Side-chain swaps in a nanobody against Cmr5

The target is the bacterial CRISPR type III-B/RAMP module-associated protein Cmr5.

Target sequence: MSILGRQRTTRDKAELHRVVMPFLLAMYQEFKDFSKKKPDAALAKNKMGVANRLLEKCRAVLESEASLQFLDLLDEDDVPQNSDVILMLSQYVAAMEQFKETYYGWDGDEDTWFVSD

Starting nanobody, numbered sequentially rather than by an antibody scheme: EVQLLESGGGEVQPGGSLRLSCAASGFTFEFRPMSWYRQAPGKQREWVSTIYINDDTEYAESVKGRFTISRDNAKNTLYLQMSSLRAEDTAVYYCATTRSLFFVEDPDAMDYWGQGTLVTVKP

Co-folded model of the target and the binder:
Amino acid sequence: MSILGRQRTTRDKAELHRVVMPFLLAMYQEFKDFSKKKPDAALAKNKMGVANRLLEKCRAVLESEASLQFLDLLDEDDVPQNSDVILMLSQYVAAMEQFKETYYGWDGDEDTWFVSD
Amino acid sequence: EVQLLESGGGEVQPGGSLRLSCAASGFTFEFRPMSWYRQAPGKQREWVSTIYINDDTEYAESVKGRFTISRDNAKNTLYLQMSSLRAEDTAVYYCATTRSLFFVEDPDAMDYWGQGTLVTVKP
């Protein structure tokens, strides 16, 4: 059992979260802007591969989290509707935010990641 | 702070080769697309090539088959191997990057630029 009763993650996942989260938020905003400006245009196949590279890093952060079972990658061979991509990206943002809420907080002295390794 | 520093420019005869390098710091190199642009005297800066975070590459039509973009994420270094150089390749070459992952072929979308390195192809 945890000495403090708090849930803990690994140092590697906390660091990956810190690195990846700003890029995930930027990608989400960029795609929302794209969809608003060009609602009938689809994301090009090569750009889905670019997005999936980043989403794979998010999935690595979330590999032990229950939310992972609801998080998919983009299928490069089956172009999704823009609204479905926006929903999927919002789910990744929410899951990554929940990860930080679970494992990051005040330790009595400073905000920090709660890690067990 | 983001810093980009190009090197490897110089004078070369037509048909010759050069390899440009761009040393990068101040950001997570592997999670940004990296681009080369060039600007000939009296002309607008033009896109040359981009390597994306999944290592897919794209090239301007004018350089396809002659130029190869690559990078070494362990060294935070972007490369442009130029071969079969022509007089019209004479320009200052810039490396550039952006926070955008998708829309990187427009110079107005670039957030950061290097200082440039001059390539001169002698007639």

All structures and outcomes here are computed predictions, not measurements, and real binding may differ.

Trial 1. We begin with I53F in the binder's CDR2 loop, where isoleucine rests against target V50 and R53. The variant is predicted to lose affinity. It has no reliable placement on the target, so we can only suspect that the ring is too bulky. The starting design remains our baseline.

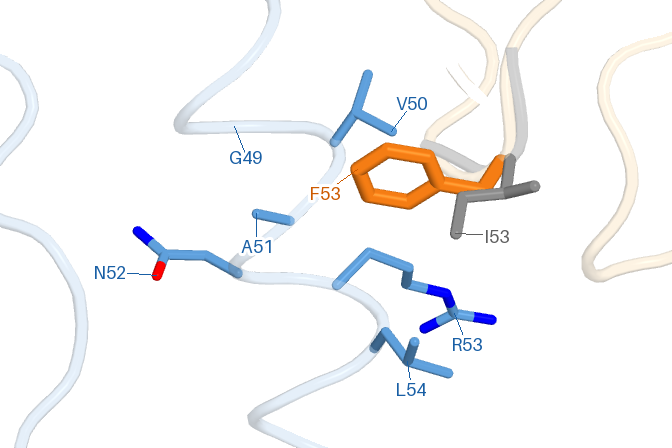
I53F overlaid on the earlier pose, with the old side chain gray, the new one orange and target residues, including V50 and R53, blue. Dashes in these pictures mark polar contacts in a single prediction; the text follows the consensus of the predictions, so the two can differ.

Trial 2. F31Y+I53F pairs that swap with one in CDR1, where binder F31 touches target V19, V20, F23 and K57. With both, predicted affinity falls. The binding geometry is uncertain, and since I53F already hurts alone, we cannot judge the tyrosine separately.

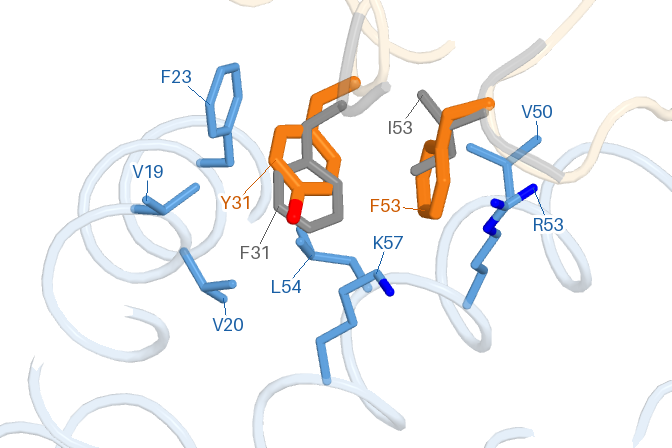
F31Y+I53F with target V19, F23, V50 and R53.

Trial 3. F31L replaces the same ring, beside target V19, V20, F23 and K57, with a smaller hydrophobic group. When it enters the baseline, modelled binding improves. Leucine keeps only the contact with target F23, but binder E30 gains a salt bridge to target K57, and binder Y52 now leans on target K47. Less bulk may let the loops settle more favorably. We carry F31L forward.

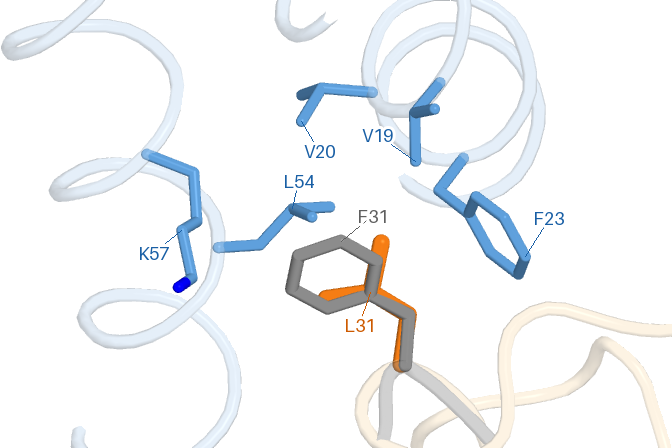
F31L with target V19, V20, F23 and K57.

Trial 4. L31F+Y52N restores the ring beside target F23 and replaces a tyrosine that touches target V50 and hydrogen-bonds to K47. The modelled interface is plausibly much less stable, with no dependable pose. The drop exceeds what undoing F31L should cost, suggesting that Y52N also hurts.

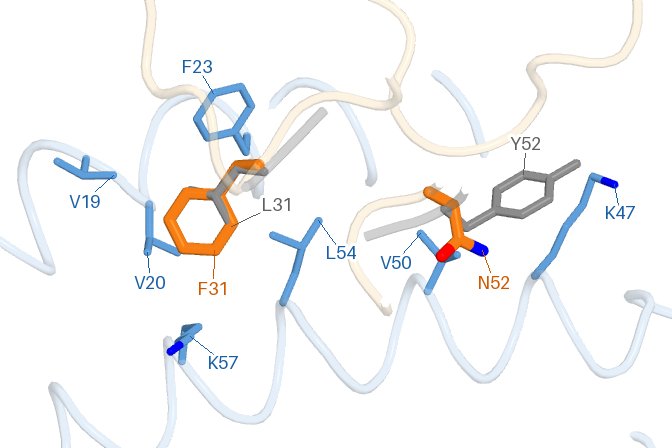
L31F+Y52N with target F23, K47 and V50.

Trial 5. Y52I+F103G changes that tyrosine, next to target K47 and V50, and a CDR3 phenylalanine lying against target E30 and F34. This variant is expected to lose a great deal of affinity and cannot be placed with confidence. Removing both rings may cost too much packing, though we cannot divide the blame.

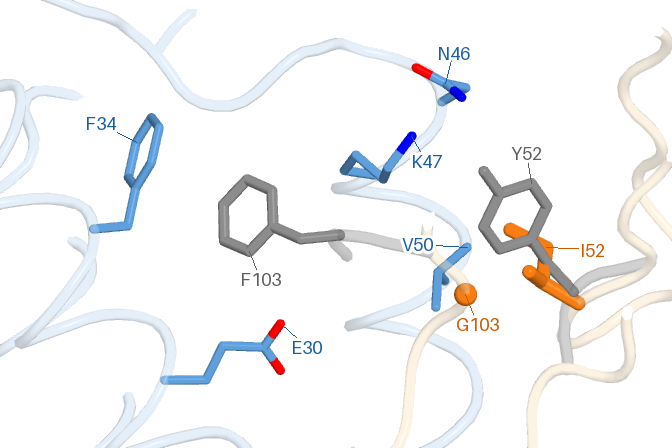
Y52I+F103G overlaid on the earlier pose, with target E30, F34, K47 and V50.

Trial 6. Next comes N54V, where the binder's asparagine sits against target G49, V50 and R53. With this swap, computed affinity falls. No clear pose emerges, but a branched, nonpolar side chain may be a poor substitute for an amide here.

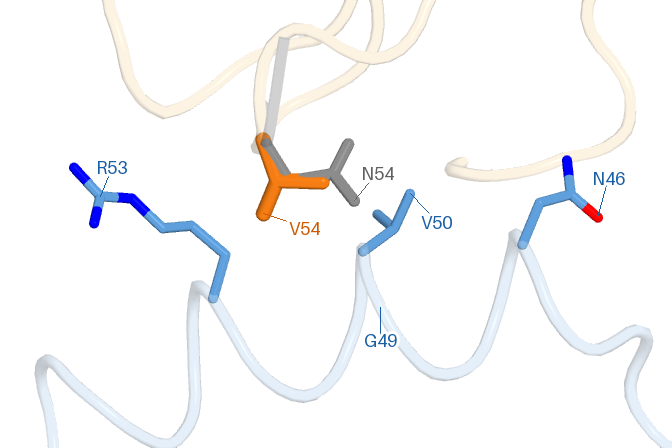
N54V overlaid on the earlier pose, with target G49, V50 and R53.

Trial 7. We return to I53F, at the contact with target V50 and R53, now with L31 in the binder. When it is introduced, predicted binding is greatly weakened, and the geometry is unresolved. The ring seems unsuitable in either background, perhaps through crowding.

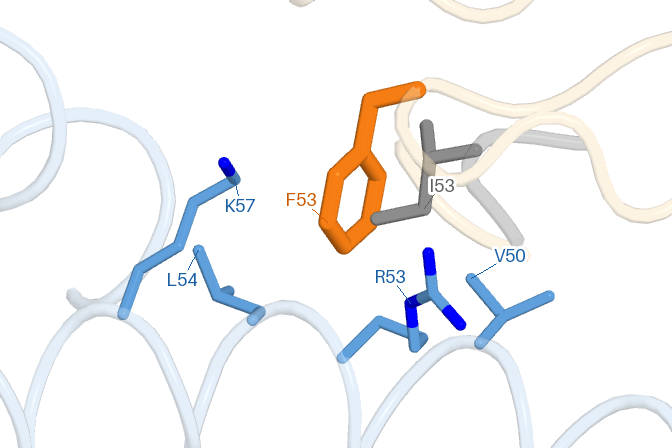
I53F with target V50, R53, L54 and K57.

Trial 8. F103R puts a positive charge where phenylalanine meets target E30 and F34. The modelled interface is plausibly as stable as before. Arginine only grazes target E30, forming no salt bridge. Binder F102 gains target V50 but loses L43 and its backbone hydrogen bond to E30, while binder Y52 loses its packing against target K47. The ring at 103 appears dispensable, but we keep the existing baseline.

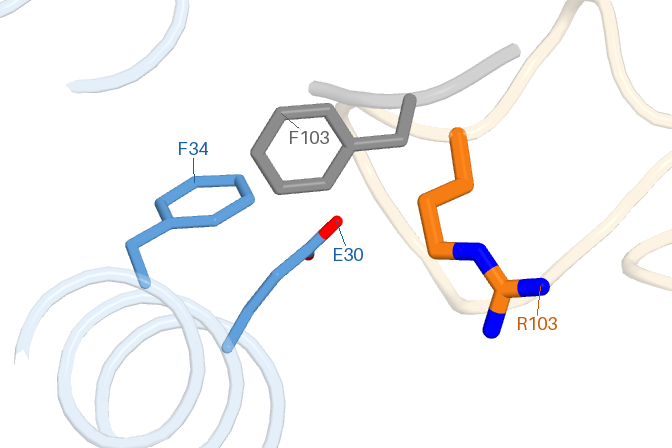
F103R with target E30 and F34.

Trial 9. L101H+F103N makes CDR3 more polar. Binder L101 touches target M27 and L54 and makes a backbone hydrogen bond to E30, while binder F103 meets target E30 and F34. The variant is predicted to gain substantial affinity. Histidine keeps that backbone bond, adds a hydrogen bond to the backbone of target F23, and nestles against F23, A26, M27 and E30. Binder N103 merely brushes target E30. Binder F102 trades target L43 and A51 for F34 and V50, and binder Y52 stops packing against target K47. Histidine's ability to both pack and hydrogen-bond may explain the gain, but neither swap is tested alone. Both join the baseline.

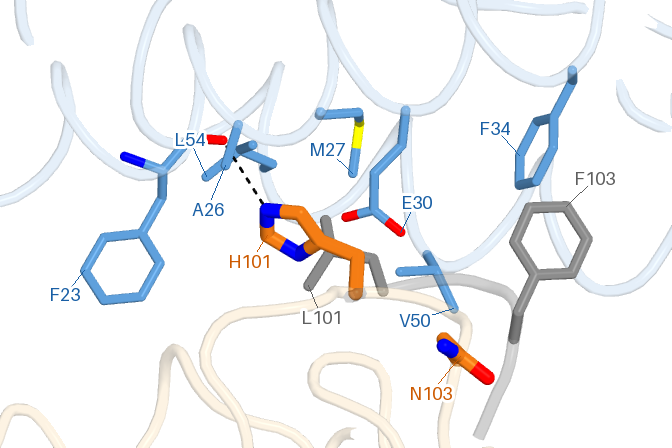
L101H+F103N with target F23, A26, M27, E30 and F34.

Trial 10. R32H+I53V shortens two binder residues: R32 touches target F23, and I53 now touches target V50, R53 and L54. With this pair, expected affinity falls sharply. Either shorter side chain might fail to reach its partners, but we have no trustworthy structure to check.

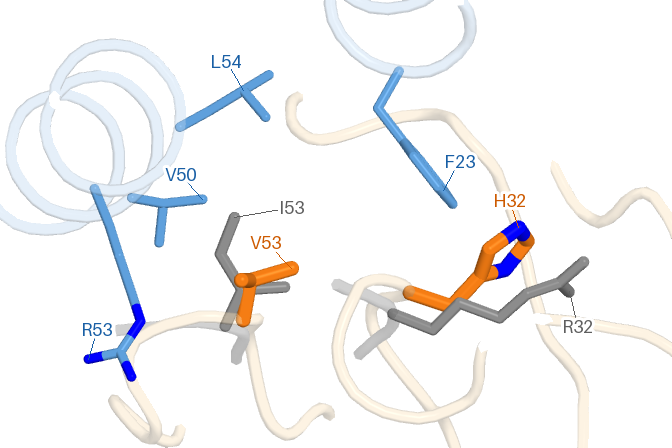
R32H+I53V with target F23, V50, R53 and L54.

Trial 11. L31W+S100G changes the leucine now touching target F23 and K57, and a CDR3 serine that hydrogen-bonds to target E30. When both enter the baseline, computed binding is much weaker and the pose is uncertain. Tryptophan may crowd its neighbors, while glycine removes a hydroxyl and could loosen the loop.

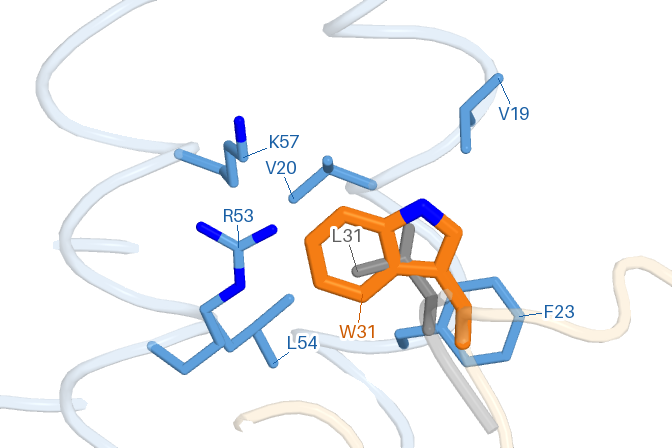
L31W with target V19, V20, F23 and K57.

Trial 12. F102D alters a binder residue that lies among target M27, E30, F31, F34, K47 and V50, with a backbone hydrogen bond to E30. The predicted interface is plausibly far less stable, with no settled arrangement. Aspartate probably sacrifices hydrophobic packing while bringing a negative charge near target E30.

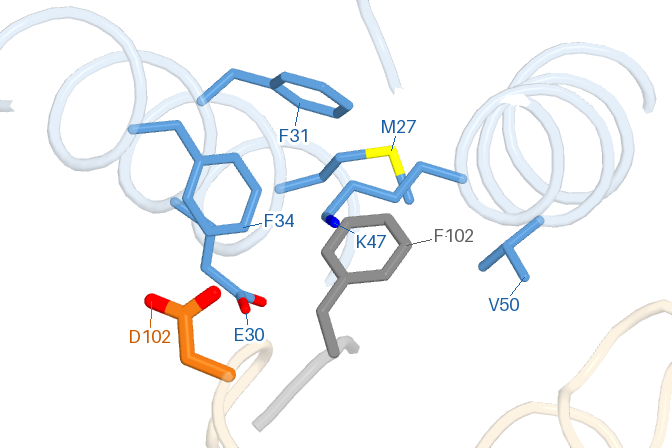
F102D overlaid on the earlier pose, with target M27, E30, F31 and F34.

Trial 13. L31I+N54L reshapes the leucine beside target F23 and K57 and replaces binder N54, which now hydrogen-bonds to the backbone of target G49. The variant suffers a large loss of predicted affinity, and its contacts cannot be read reliably. Altered branching at 31 or the missing amide at 54 could be responsible.

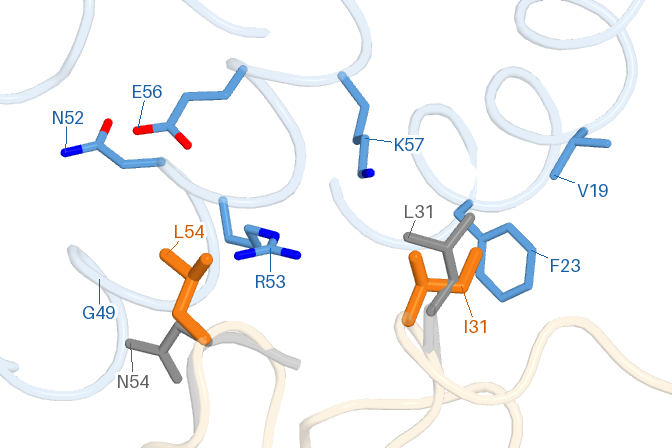
L31I+N54L overlaid on the earlier pose, with target F23, G49, R53 and K57.

Trial 14. T28I+N54D changes a CDR1 threonine resting on target V19 and F23, along with the asparagine bonded to target G49. With these swaps, modelled affinity drops steeply, leaving no convincing pose. Aspartate cannot donate a side-chain hydrogen bond as asparagine can, which may matter, though T28I could also contribute.

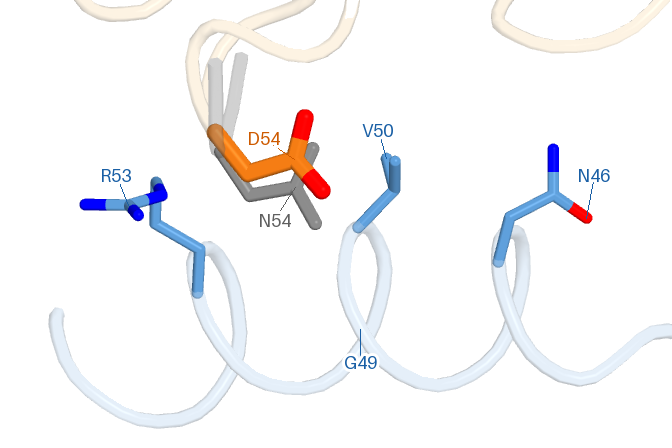
N54D with target N46, G49, V50 and R53.

Trial 15. I53L moves a branch in the side chain that meets target V50, R53 and L54. When it is introduced, predicted binding is severely weakened. Leucine retains target R53 but loses V50 and L54. Since the two side chains are isomers, shape seems to matter here beyond size or hydrophobicity.

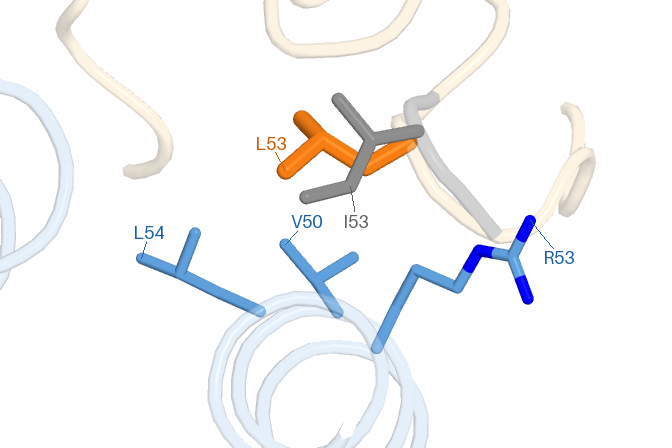
I53L with target V50, R53 and L54.

Trial 16. Y52F+H101D removes the hydroxyl from the tyrosine on target V50 and replaces the histidine against target F23, A26, M27 and E30. The computed interface is plausibly much less stable, and the binder's position is unclear. Repulsion between the aspartate and target E30 is one possible cause, but we cannot rule out Y52F.

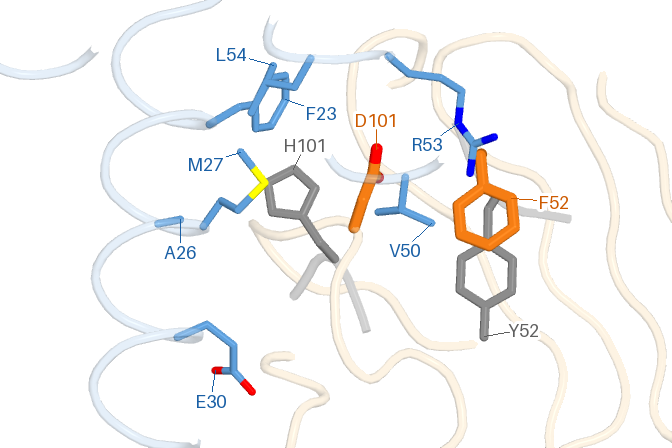
Y52F+H101D with target F23, M27, E30 and V50.

Trial 17. N54L now comes alone, replacing the amide that bonds to target G49 and touches V50 and R53. The variant is predicted to lose much of its affinity and lacks a credible pose. This swap could therefore account for trial 13, perhaps because leucine's side chain cannot hydrogen-bond.

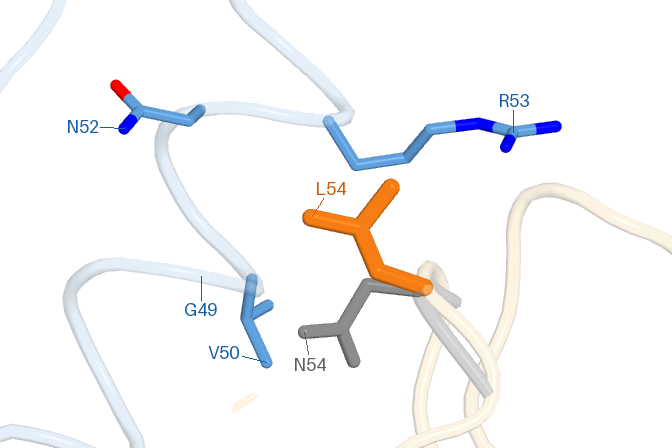
N54L overlaid on the earlier pose, with target G49, V50 and R53.

Trial 18. F102V puts a small hydrophobic group in place of the ring among target M27, E30, F31, F34, K47 and V50. With it, expected affinity falls a long way. The pose is doubtful, but together with F102D, this suggests that the site needs a large side chain to fill it.

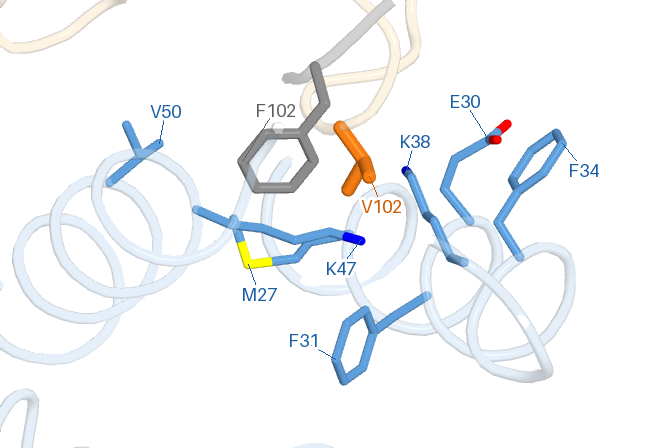
F102V with target M27, F31, F34 and V50.

Trial 19. N54F+H101S replaces the binder residues that hydrogen-bond to the target backbone at G49 and F23, respectively. When the pair enters the baseline, modelled binding is greatly weakened, with no secure placement. Phenylalanine lacks the amide and serine lacks histidine's reach, so either could contribute.

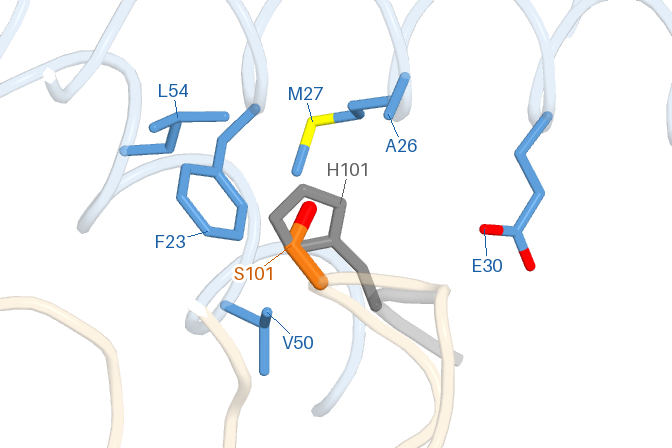
H101S with target F23, A26, M27 and E30.

Our best design is the baseline from trial 9, carrying F31L+L101H+F103N. It is predicted to bind far better than the starting nanobody, with moderate confidence in its interface.

Final sequence: EVQLLESGGGEVQPGGSLRLSCAASGFTFELRPMSWYRQAPGKQREWVSTIYINDDTEYAESVKGRFTISRDNAKNTLYLQMSSLRAEDTAVYYCATTRSHFNVEDPDAMDYWGQGTLVTVKP

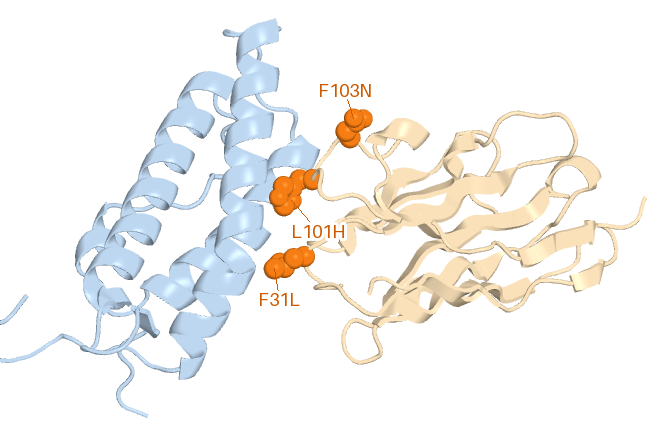
The final complex, with the target pale blue, the binder pale orange and the side chains changed by F31L+L101H+F103N as orange spheres.

So what does this helical surface want? In CDR3, the predictions favor a large aromatic at binder 102, against target M27, F31, F34 and V50. They also favor histidine at 101, reaching the backbone of target F23, together with asparagine at 103, where a ring seems unnecessary. Binder residues 100 to 102 all hydrogen-bond to target E30.

In CDR2, they favor isoleucine at 53 against target V50, R53 and L54, and asparagine at 54 for its bond to target G49. Binder Y52 seems worth keeping, although it is only ever changed alongside another residue. In CDR1, they prefer leucine to phenylalanine at 31, joining binder T28 and R32 around target F23. Binder E30 and E58 add polar links to target K57 and N46, whose importance is untested.

The predictions argue against shrinking binder 102, enlarging or rebranching 53, and making 54 hydrophobic. They favor a close fit with well-placed hydrogen bonds over simply adding hydrophobic surface.